Review of an antibody Fv designed against a sugar ABC transporter ATPase

The target is a sugar ABC transporter ATPase from Burkholderiaceae: MKKLLLLAPAALALAACGSSGPTRDASQPLVYVTSQRTASYITECLESRLSRVQASSVGGSTELAVGSGSDTAYFVTLTPVSAGAVIKVMRPANAPDDPPEPEMRFDIARCAT

The starting design is an antibody Fv: VH: EVQLQQSGTVLARPGTSVKMSCKASGYTSTISRSHWVKQRPGQGLEWIGSILINKGNTNYKQKFKGKAKLTAVTSASTAYMEVNSLTNEDSAVYYCTRRFRDEDPFYWGQGTLVTVSA VL: DIQMTQTTSSLSASLGDRVTIGCRASQDIYSYLNWYQQKPDGAVRLLIYYADKLYSGVPSRFSGSGSGTHFSLTISNLEQEDIGTYFCHQSVGVVTTFGSGTKLEIK

Folding the sequences together gives this model.
């Protein structure tokens, strides 16, 4: 005797992909975008808007350590491309929340445009 | 229109320090990075470091860390470089150079000649 | 750091000649390359920026070409005032570096 397996698919859960800020582990970038601004421009812009920025060269990229007191809150890597730069922002484990993440995202967006 | 005016020639003795200046005029923005470049006689151009005029953030080539000190006075649009513990190896022309906007070229000062002799 | 190499340290040419000066970067710098002339008196003058853009007031006999890792400066119809040393300069990030220079003399 054949027995037809029923299909009761019913519940198609709409996964709202977290635009509202799910926390990622430290291995995922906070920000990963391309800008038409040069690495030099973005660096000077971020240095002017943020109070504690240390810039260095790492393998042809620029790395910005954004600090809170003696601790680093964010690392910004600016990798040159033919017409601008790729911006990658990483947050170290146990990083201070200064500047707060929404402020950091705003400053990145301002310096990227 | 934009001019970078550097301080005059310095004759110095070994073991002393020299502080030189680079003033920008003919520009309305206070946001710019001033770079410093060394040229010994008969040699090429060597980058020393940079300073962001409005914030004082510095970057140095490794060999010049502790040897050169960059400072700035934002209201005067002036960058300074102090070179300490002078030896004959420090005898050079020192240039300042700046770029104000992404699309601008680098502007250059006329250079400051430093001669170190006993 | 990005190393800039100018393999020709000096060259002699005659008035009216066409000369080409090369510059090589140790890694991709896209078009973030500038060319400068240093006069015998030490004055530094920008000629070309962004690899091939002629700076205002520079004679059109100067031209730049290249991208990535290989770049050249060409001077056509060489004139007496073209005497000097020519440097390439990368400006891709916060640390900039210069080529060792090519000295140009008129025979």
């Amino acid at each position: 005797m054949k027995k037809l397996l029923l299909l009761a698919p019913a519940a198609l859960a709409l996964a709202a992909c977290g635009s509202s800020g799910p926390t990622r582990d430290a291995s995922q970038p906070l920000v990963y975008v391309t800008s038409q601004r040069t690495a030099s421009y973005i660096t000077e812009c971020l240095e002017s808007r943020l109070s504690r920025v240390q810039a260095s060269s790492v393998g042809g990229s620029t790395e910005l350590a954004v600090g809170s007191g003696s601790d680093t809150a964010y690392f910004v890597t600016l990798t040159p491309v033919s017409a601008g730069a790729v911006i990658k922002v990483m947050r170290p484990a146990n990083a201070p929340d200064d500047p707060p993440e929404p402020e950091m995202r705003f400053d990145i967006a301002r310096c990227a445009t | 229109e934009v001019q970078l005016q550097q301080s005059g020639t310095v004759l110095a003795r070994p073991g002393t320090s020299v502080k030189m200046s680079c003033k920008a005029s003919g520009y309305t923005s206070t946001i710019s990075r001033s770079h410093w470049v060394k040229q010994r006689p008969g040699q090429g151009l060597e980058w020393i470091g940079s300073i962001l005029i409005n914030k004082g953030n510095t970057n140095y080539k490794q060999k010049f860390k502790g040897k050169a000190k960059l400072t700035a006075v934002t209201s005067a649009s002036t960058a300074y470089m102090e070179v300490n513990s002078l030896t004959n190896e420090d005898s050079a022309v020192y240039y300042c150079t700046r770029r104000f906007r992404d699309e601008d070229p680098f502007y250059w000062g006329q250079g400051t000649l430093v001669t170190v002799s006993a | 750091d990005i190393q800039m190499t100018q393999t020709t340290s000096s060259l002699s040419a005659s008035l009216g000649d066409r000369v080409t000066i090369g510059c090589r970067a140790s890694q991709d710098i896209y078009s973030y390359l500038n060319w400068y002339q240093q006069k015998p008196d030490g004055a530094v003058r920008l000629l070309i920026y962004y690899a091939d853009k002629l700076y205002s007031g520079v004679p059109s006999r100067f031209s730049g070409s290249g991208s990535g890792t290989h770049f050249s400066l060409t001077i056509s119809n060489l004139e007496q005032e073209d005497i000097g040393t020519y440097f390439c300069h990368q400006s891709v990030g916060v640390v900039t570096t210069f080529g060792s220079g090519t000295k140009l003399e008129i025979k």

The site centers on a target helix that includes S40, Y41, T43, E44, E47 and S48. Nearby are strand residues V53, A55, S57 and T62, and the stretch from P80 to G84, which is mostly loop. In the starting design, VH lies mainly against the helix, while VL covers P80 to G84 and part of the strands. Binder residues always carry VH or VL here, and residues without a prefix belong to the target. Numbering is sequential along each chain and follows no antibody scheme. All structures and changes in binding are computational predictions, not experimental observations.

Each variant makes one mutation in the working design, meaning the best design so far, and is compared with it.

The first variant is VH L52I, in CDR-H2, where the leucine rests against E44 and E47 on the helix. It comes out behind in the prediction, and the starting design remains the working design. The isoleucine cannot be placed reliably, so there are no contacts to explain the loss.

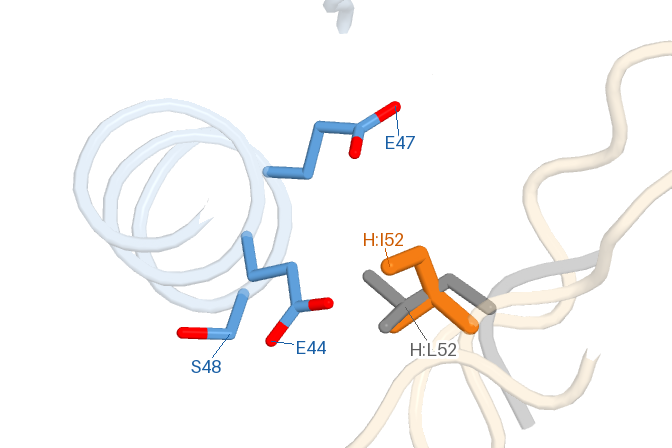
VH L52I near E44, E47 and S48, with the old side chain in gray, the new one in orange and target residues in blue. Each close-up shows one of several predicted models, with close polar atoms joined by dashes; the description keeps to bonds found in a majority of the models.

VH D102H changes a CDR-H3 aspartate that hydrogen bonds to the side chain and backbone of T38 and lies against T38 and Y41. The prediction puts this variant far behind. The position of the histidine is uncertain, so it is only an inference that the larger ring cannot reproduce the aspartate's fit.

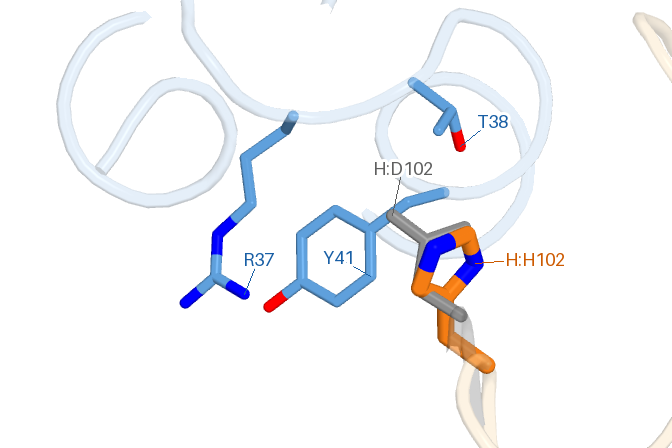
VH D102H with target residues R37, T38 and Y41.

In CDR-L3, VL V94T replaces a valine that touches T43 and T62. The variant comes out about level and is not kept. Threonine holds on to T43 but not T62, and adding a hydroxyl at much the same size appears to offer nothing.

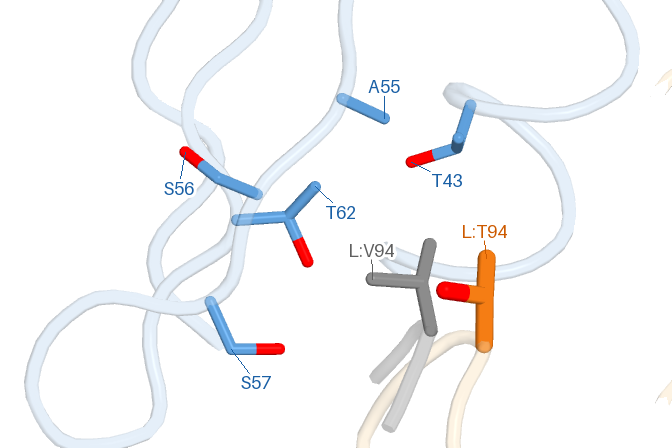
VL V94T among T43, A55, S56, S57 and T62.

VL V94I lengthens that same valine, next to T43 and T62, by one carbon. It comes out ahead in the prediction and becomes the working design. Isoleucine retains those contacts and also reaches A55 and S56. The extra nonpolar bulk probably fills space between helix and strand that neither valine nor threonine spans.

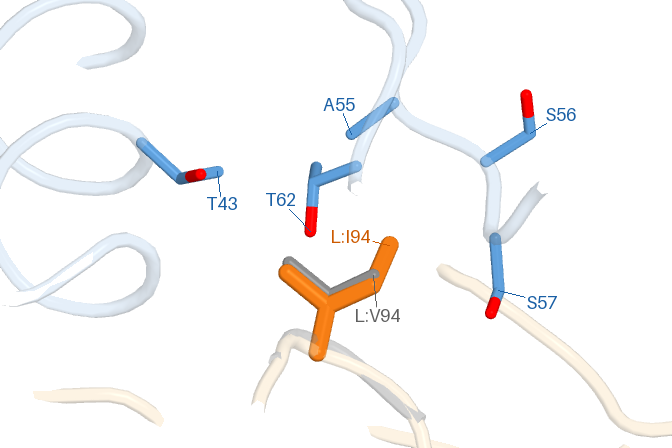
VL V94I among T43, A55, S56, S57 and T62.

VL Y32E replaces a CDR-L1 tyrosine that, in the working design, leans on T38 and hydrogen bonds to the V81 backbone. This variant falls behind and is dropped. Glutamate only grazes T38. Elsewhere, VL Y30 and VL Y50 lose their contacts with S82, and VL I94 leaves T43. The aromatic ring may help seat the surrounding VL loops as well as making contacts of its own.

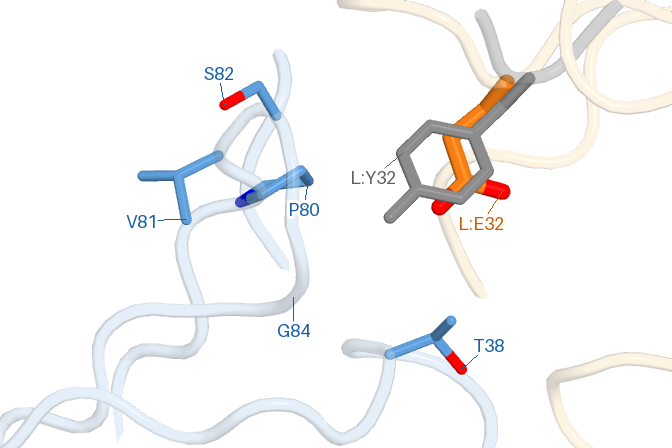
VL Y32E with T38, P80, V81, S82 and G84.

VH K55L swaps out a CDR-H2 lysine that sits against S48. In the prediction it comes out far behind. Leucine touches both E47 and S48, so lost packing does not account for the result. One possible cause is the removal of a positive charge near the acidic E47.

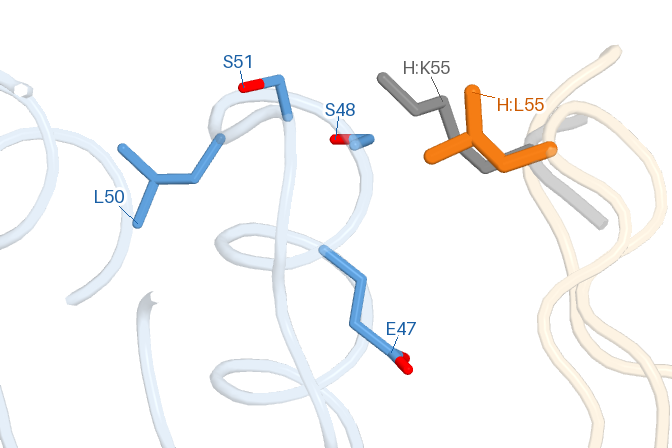
VH K55L beside E47, S48, L50 and S51.

VH R101I alters a CDR-H3 arginine that has no consistent contact with the target. The variant comes out ahead, and the mutation joins VL V94I in the working design. Isoleucine settles against Y41, E44 and C45, and VH R99 gains a hydrogen bond to S40, while VH D102 gives up its hydrogen bonds and packing with T38. A compact hydrophobic side chain on the helix, together with the new bond, seems to be worth more than the contacts surrendered.

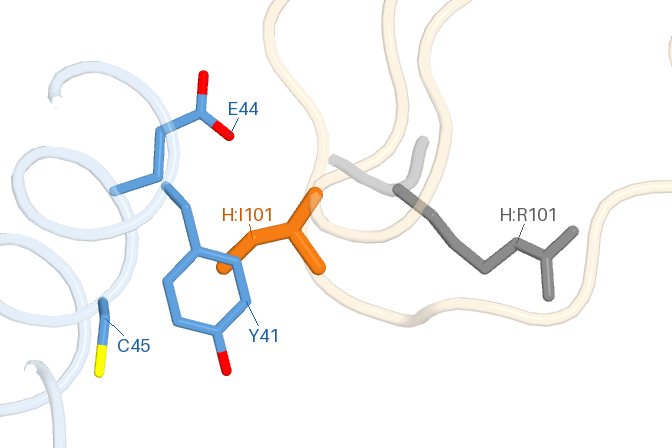
VH R101I with Y41, E44 and C45.

VH K55N returns to the CDR-H2 lysine, which now hydrogen bonds to the backbone of E47 and L50 as well as touching S48. The prediction leaves it far behind the working design. Asparagine keeps only the E47 backbone bond. VH N54 also loses its bond to S48, and VH N57 no longer presses against E47. Polarity alone appears insufficient, which points to the lysine's reach, its charge or both.

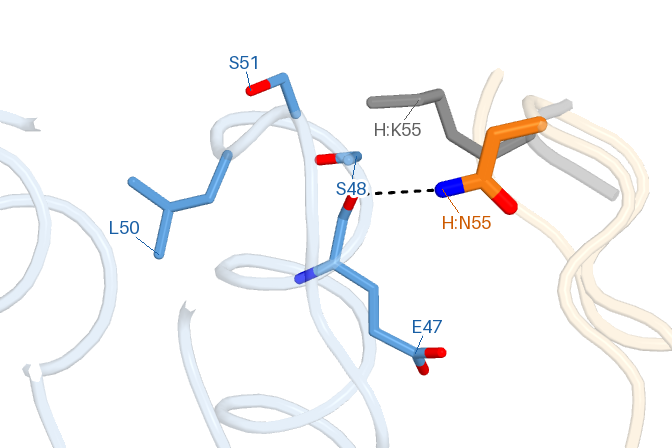
VH K55N beside E47, S48, L50 and S51.

VH L52Y puts an aromatic ring in place of the leucine lying over E44 and E47. It comes out far behind. Tyrosine contacts E47 and S48 instead, VH R33 loses its salt bridge and packing with E44, and VH N54 loses its bond to S48. VL I94 regains T43, a contact that comes and goes between models. The ring is probably too large for this spot and displaces its polar neighbors. Since isoleucine also trails, shape seems to matter along with size.

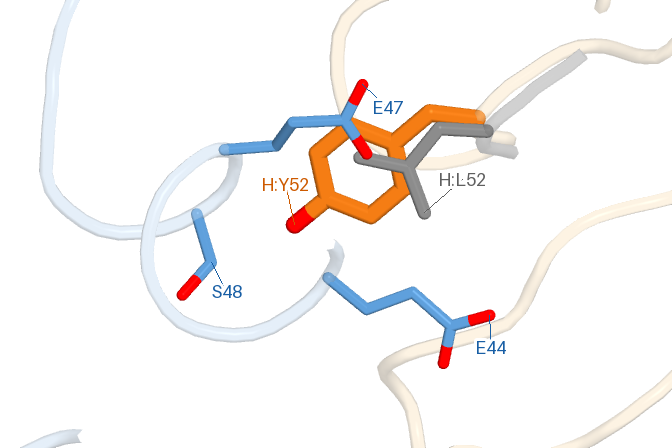
VH L52Y near E44, E47 and S48.

In CDR-L1, VL Q27Y replaces a glutamine that only brushes G59 and G60. The predicted result is about even, and the glutamine stays. Tyrosine lies against G59, and VL I94 again picks up T43. Closer contact with this glycine loop apparently adds little.

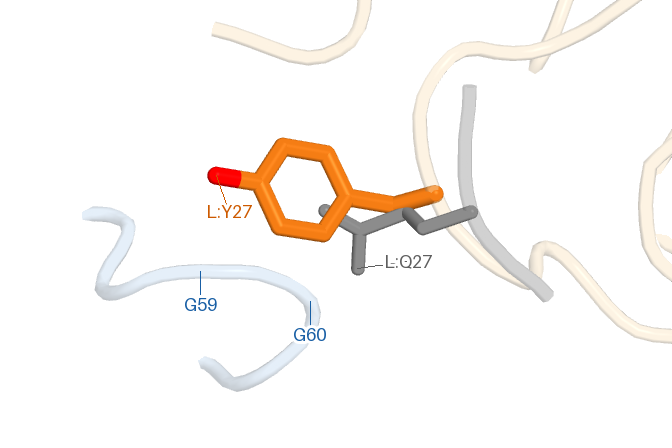
VL Q27Y next to G59 and G60.

VH N57K changes a CDR-H2 asparagine that rests on E47 and hydrogen bonds to it and to the V53 backbone. The variant comes out behind in the prediction. Lysine still touches E47 but makes neither bond, and VH K55 loses its bonds to the backbone of E47 and L50. A positive charge near a glutamate does not seem to make up for a well-placed amide.

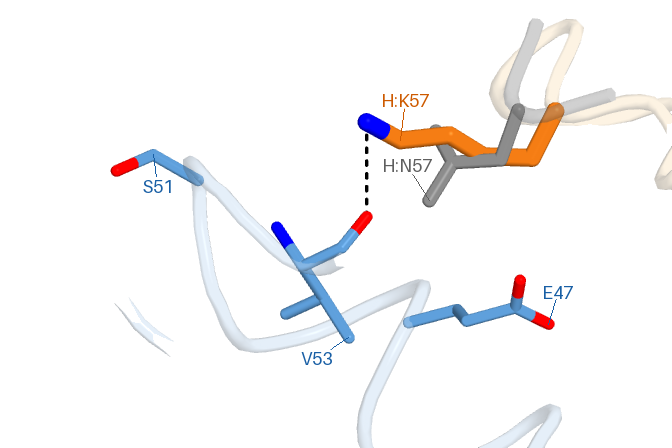
VH N57K with E47, S51 and V53.

VL S91Y enlarges a CDR-L3 serine that has only glancing contact with S40. It ends up roughly level with the working design and is not carried forward. The tyrosine finds no lasting partner on the target, so its added bulk probably lies outside the interface.

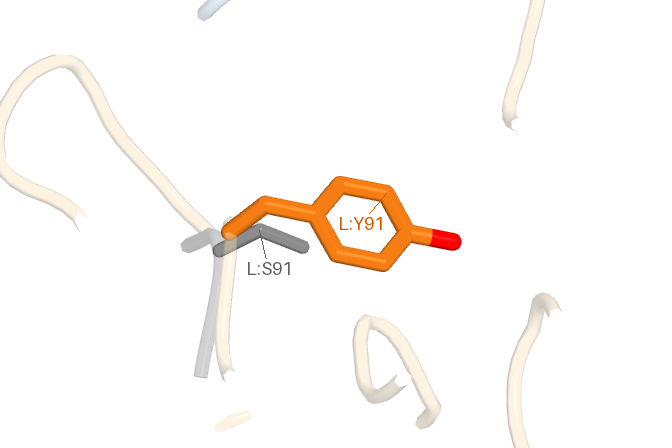
VL S91Y, with no target residue close enough to be drawn.

VH N57I puts a hydrophobic side chain in place of the asparagine that links E47 to the V53 backbone. The prediction places it behind. Isoleucine keeps the packing against E47 without the hydrogen bonds, and VH K55 loses its E47 backbone bond, although VL Y32 gains a bond to the G84 backbone. As with lysine, the likely cost is the amide, which can both donate and accept hydrogen bonds.

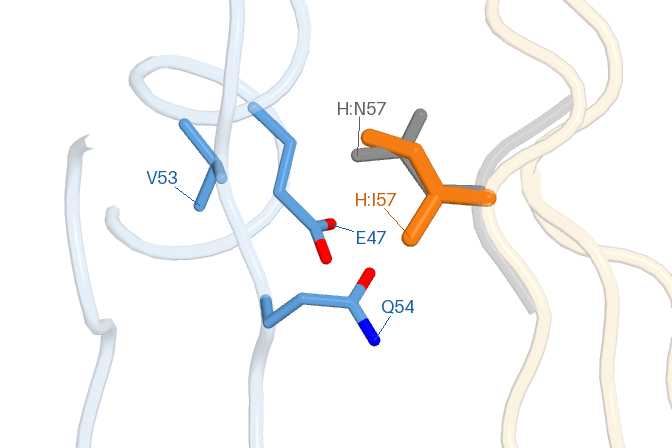
VH N57I with E47, V53 and Q54.

VL D52N neutralizes a CDR-L2 aspartate that makes no stable contact with the target. The variant comes out neither ahead nor behind, and the aspartate is retained. Asparagine is equally unengaged, suggesting that this charge matters little to predicted binding.

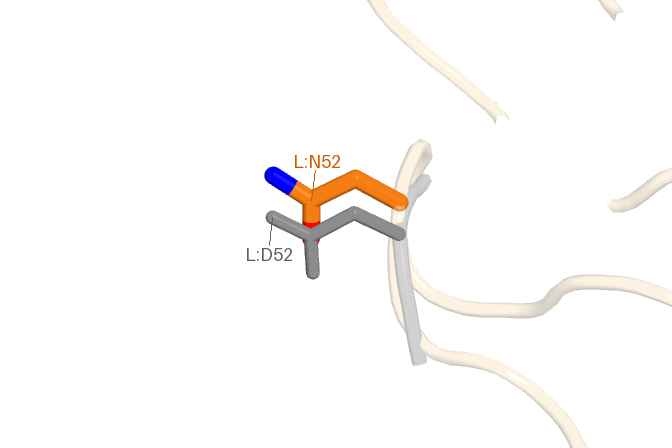
VL D52N, with no target residue near enough to show.

VH R99P replaces the CDR-H3 arginine that hydrogen bonds to S40. This one lands far behind in the prediction. Proline has no steady partner, and hydrogen bonds disappear across CDR-H2: VH N54 to S48, VH K55 to the E47 backbone and VH N59 to the A55 backbone. VH D104 also ends up close to the like charge of E44. A new salt bridge from VH E103 to R37 and a bond from VL Y32 to the G84 backbone do not compensate. Such widespread changes suggest that proline reshapes CDR-H3 and shifts how VH sits.

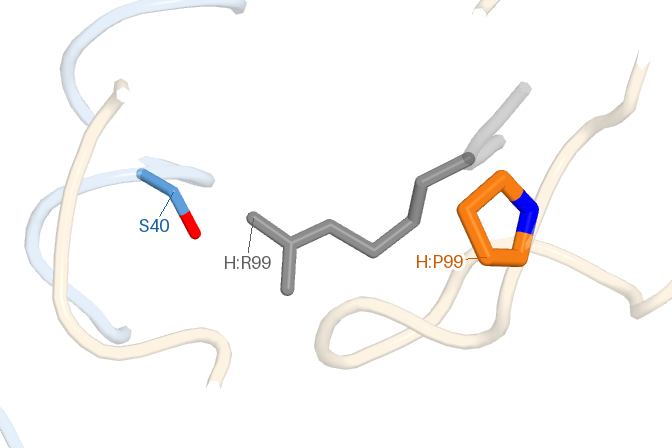
VH R99P beside S40.

VL S31E lengthens a CDR-L1 serine that has no regular contact with the target. It comes out ahead in the prediction and enters the working design alongside VL V94I and VH R101I. Glutamate hydrogen bonds to S82, and VL Y32 gains a bond to the G84 backbone. The longer side chain likely crosses a gap that serine cannot, with its carboxylate a good acceptor for the S82 hydroxyl.

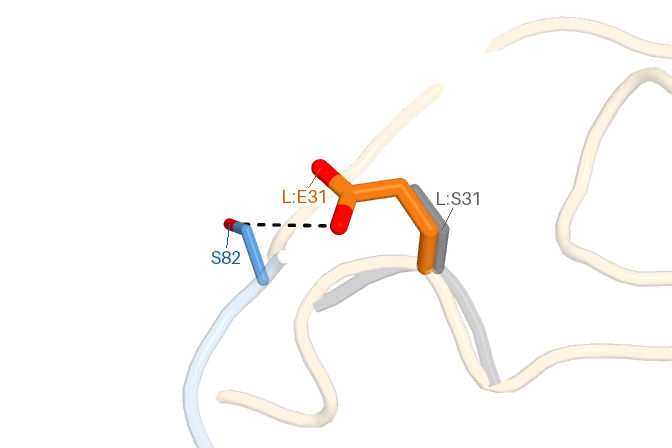
VL S31E beside S82.

VH K55L is tried again in this updated design, where the lysine touches S48 and bonds to the backbone of E47 and L50. The variant comes out behind. Leucine only skims E47 and S48, VH I31 loses S48, and VH N57 loses its packing with E47 and its bond to the V53 backbone. VL Y32 adds contact with P80. Every neutral replacement tried here trails, which supports a role for the long, positively charged side chain.

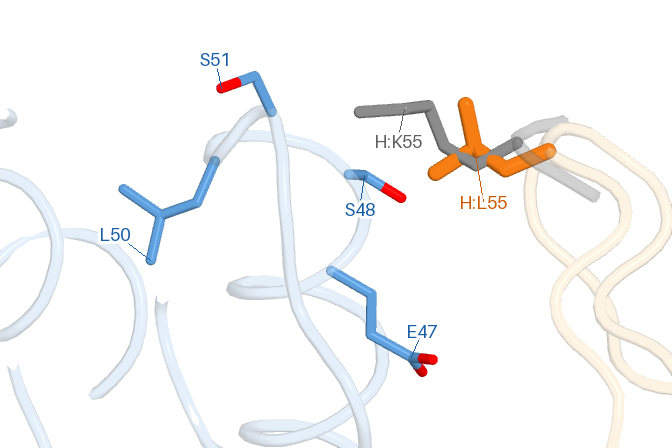
VH K55L with target residues E47, S48, L50 and S51.

VH R33N shortens and neutralizes a CDR-H1 arginine that lies against E44 and forms salt bridges with E44 and E47. The prediction has it far behind. Asparagine still touches E44 and hydrogen bonds to it, but the salt bridges are gone, as are the bonds from VH N57 to E47 and from VH N59 to the A55 backbone. Charge pairing with the helix probably anchors this whole part of VH.

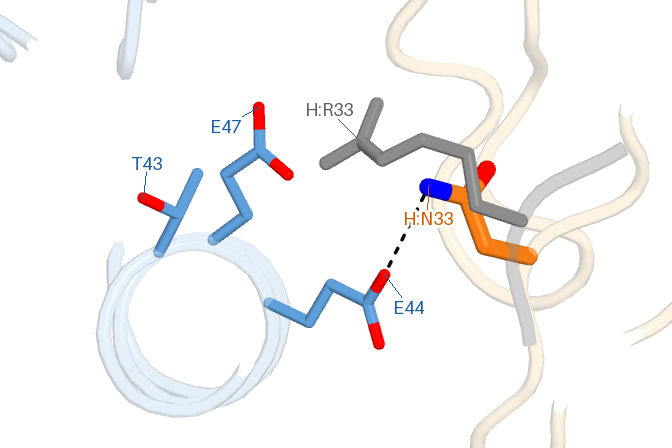
VH R33N with T43, E44 and E47.

The best design overall carries VH R101I, VL S31E and VL V94I. It comes out far ahead of the starting design in the prediction, and its interface is modelled with confidence.

Its sequence is: VH: EVQLQQSGTVLARPGTSVKMSCKASGYTSTISRSHWVKQRPGQGLEWIGSILINKGNTNYKQKFKGKAKLTAVTSASTAYMEVNSLTNEDSAVYYCTRRFIDEDPFYWGQGTLVTVSA VL: DIQMTQTTSSLSASLGDRVTIGCRASQDIYEYLNWYQQKPDGAVRLLIYYADKLYSGVPSRFSGSGSGTHFSLTISNLEQEDIGTYFCHQSVGIVTTFGSGTKLEIK

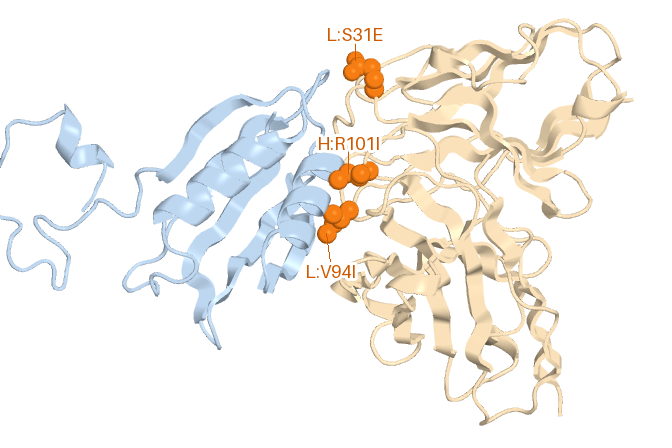
The whole final complex, with the target in pale blue, the binder in pale orange and the side chains that differ from the start as orange spheres.

On the acidic face of the target helix, the predictions favor long, positively charged side chains at specific positions: arginine at VH 33 to pair with E44 and E47, and lysine at VH 55 to reach the backbone of E47 and L50. Around them they favor leucine at VH 52 and asparagine at VH 57, whose amide ties E47 to the V53 backbone. VH N54 and VH N59 extend this network in the models, though neither is varied. In CDR-H3, arginine is preferred to proline at VH 99, and aspartate to histidine at VH 102, although the latter comparison predates VH R101I and the loss of the aspartate's T38 contacts.

The predicted gains come from side chains that reach nearby surface: isoleucine at VH 101 against Y41, E44 and C45, isoleucine at VL 94 between T43 and the strands, and glutamate at VL 31 as a hydrogen bond partner for S82. Tyrosine is favored at VL 32, where it joins VL Y30 along the P80 to G84 stretch. The mutations tried at VL 27, VL 52 and VL 91 make little difference. The predictions argue against neutralizing VH R33 or VH K55, trading the VH N57 amide for charge or hydrophobic bulk, putting a ring or a beta-branched side chain at VH 52, introducing proline at VH 99, and replacing VL Y32 with an acid.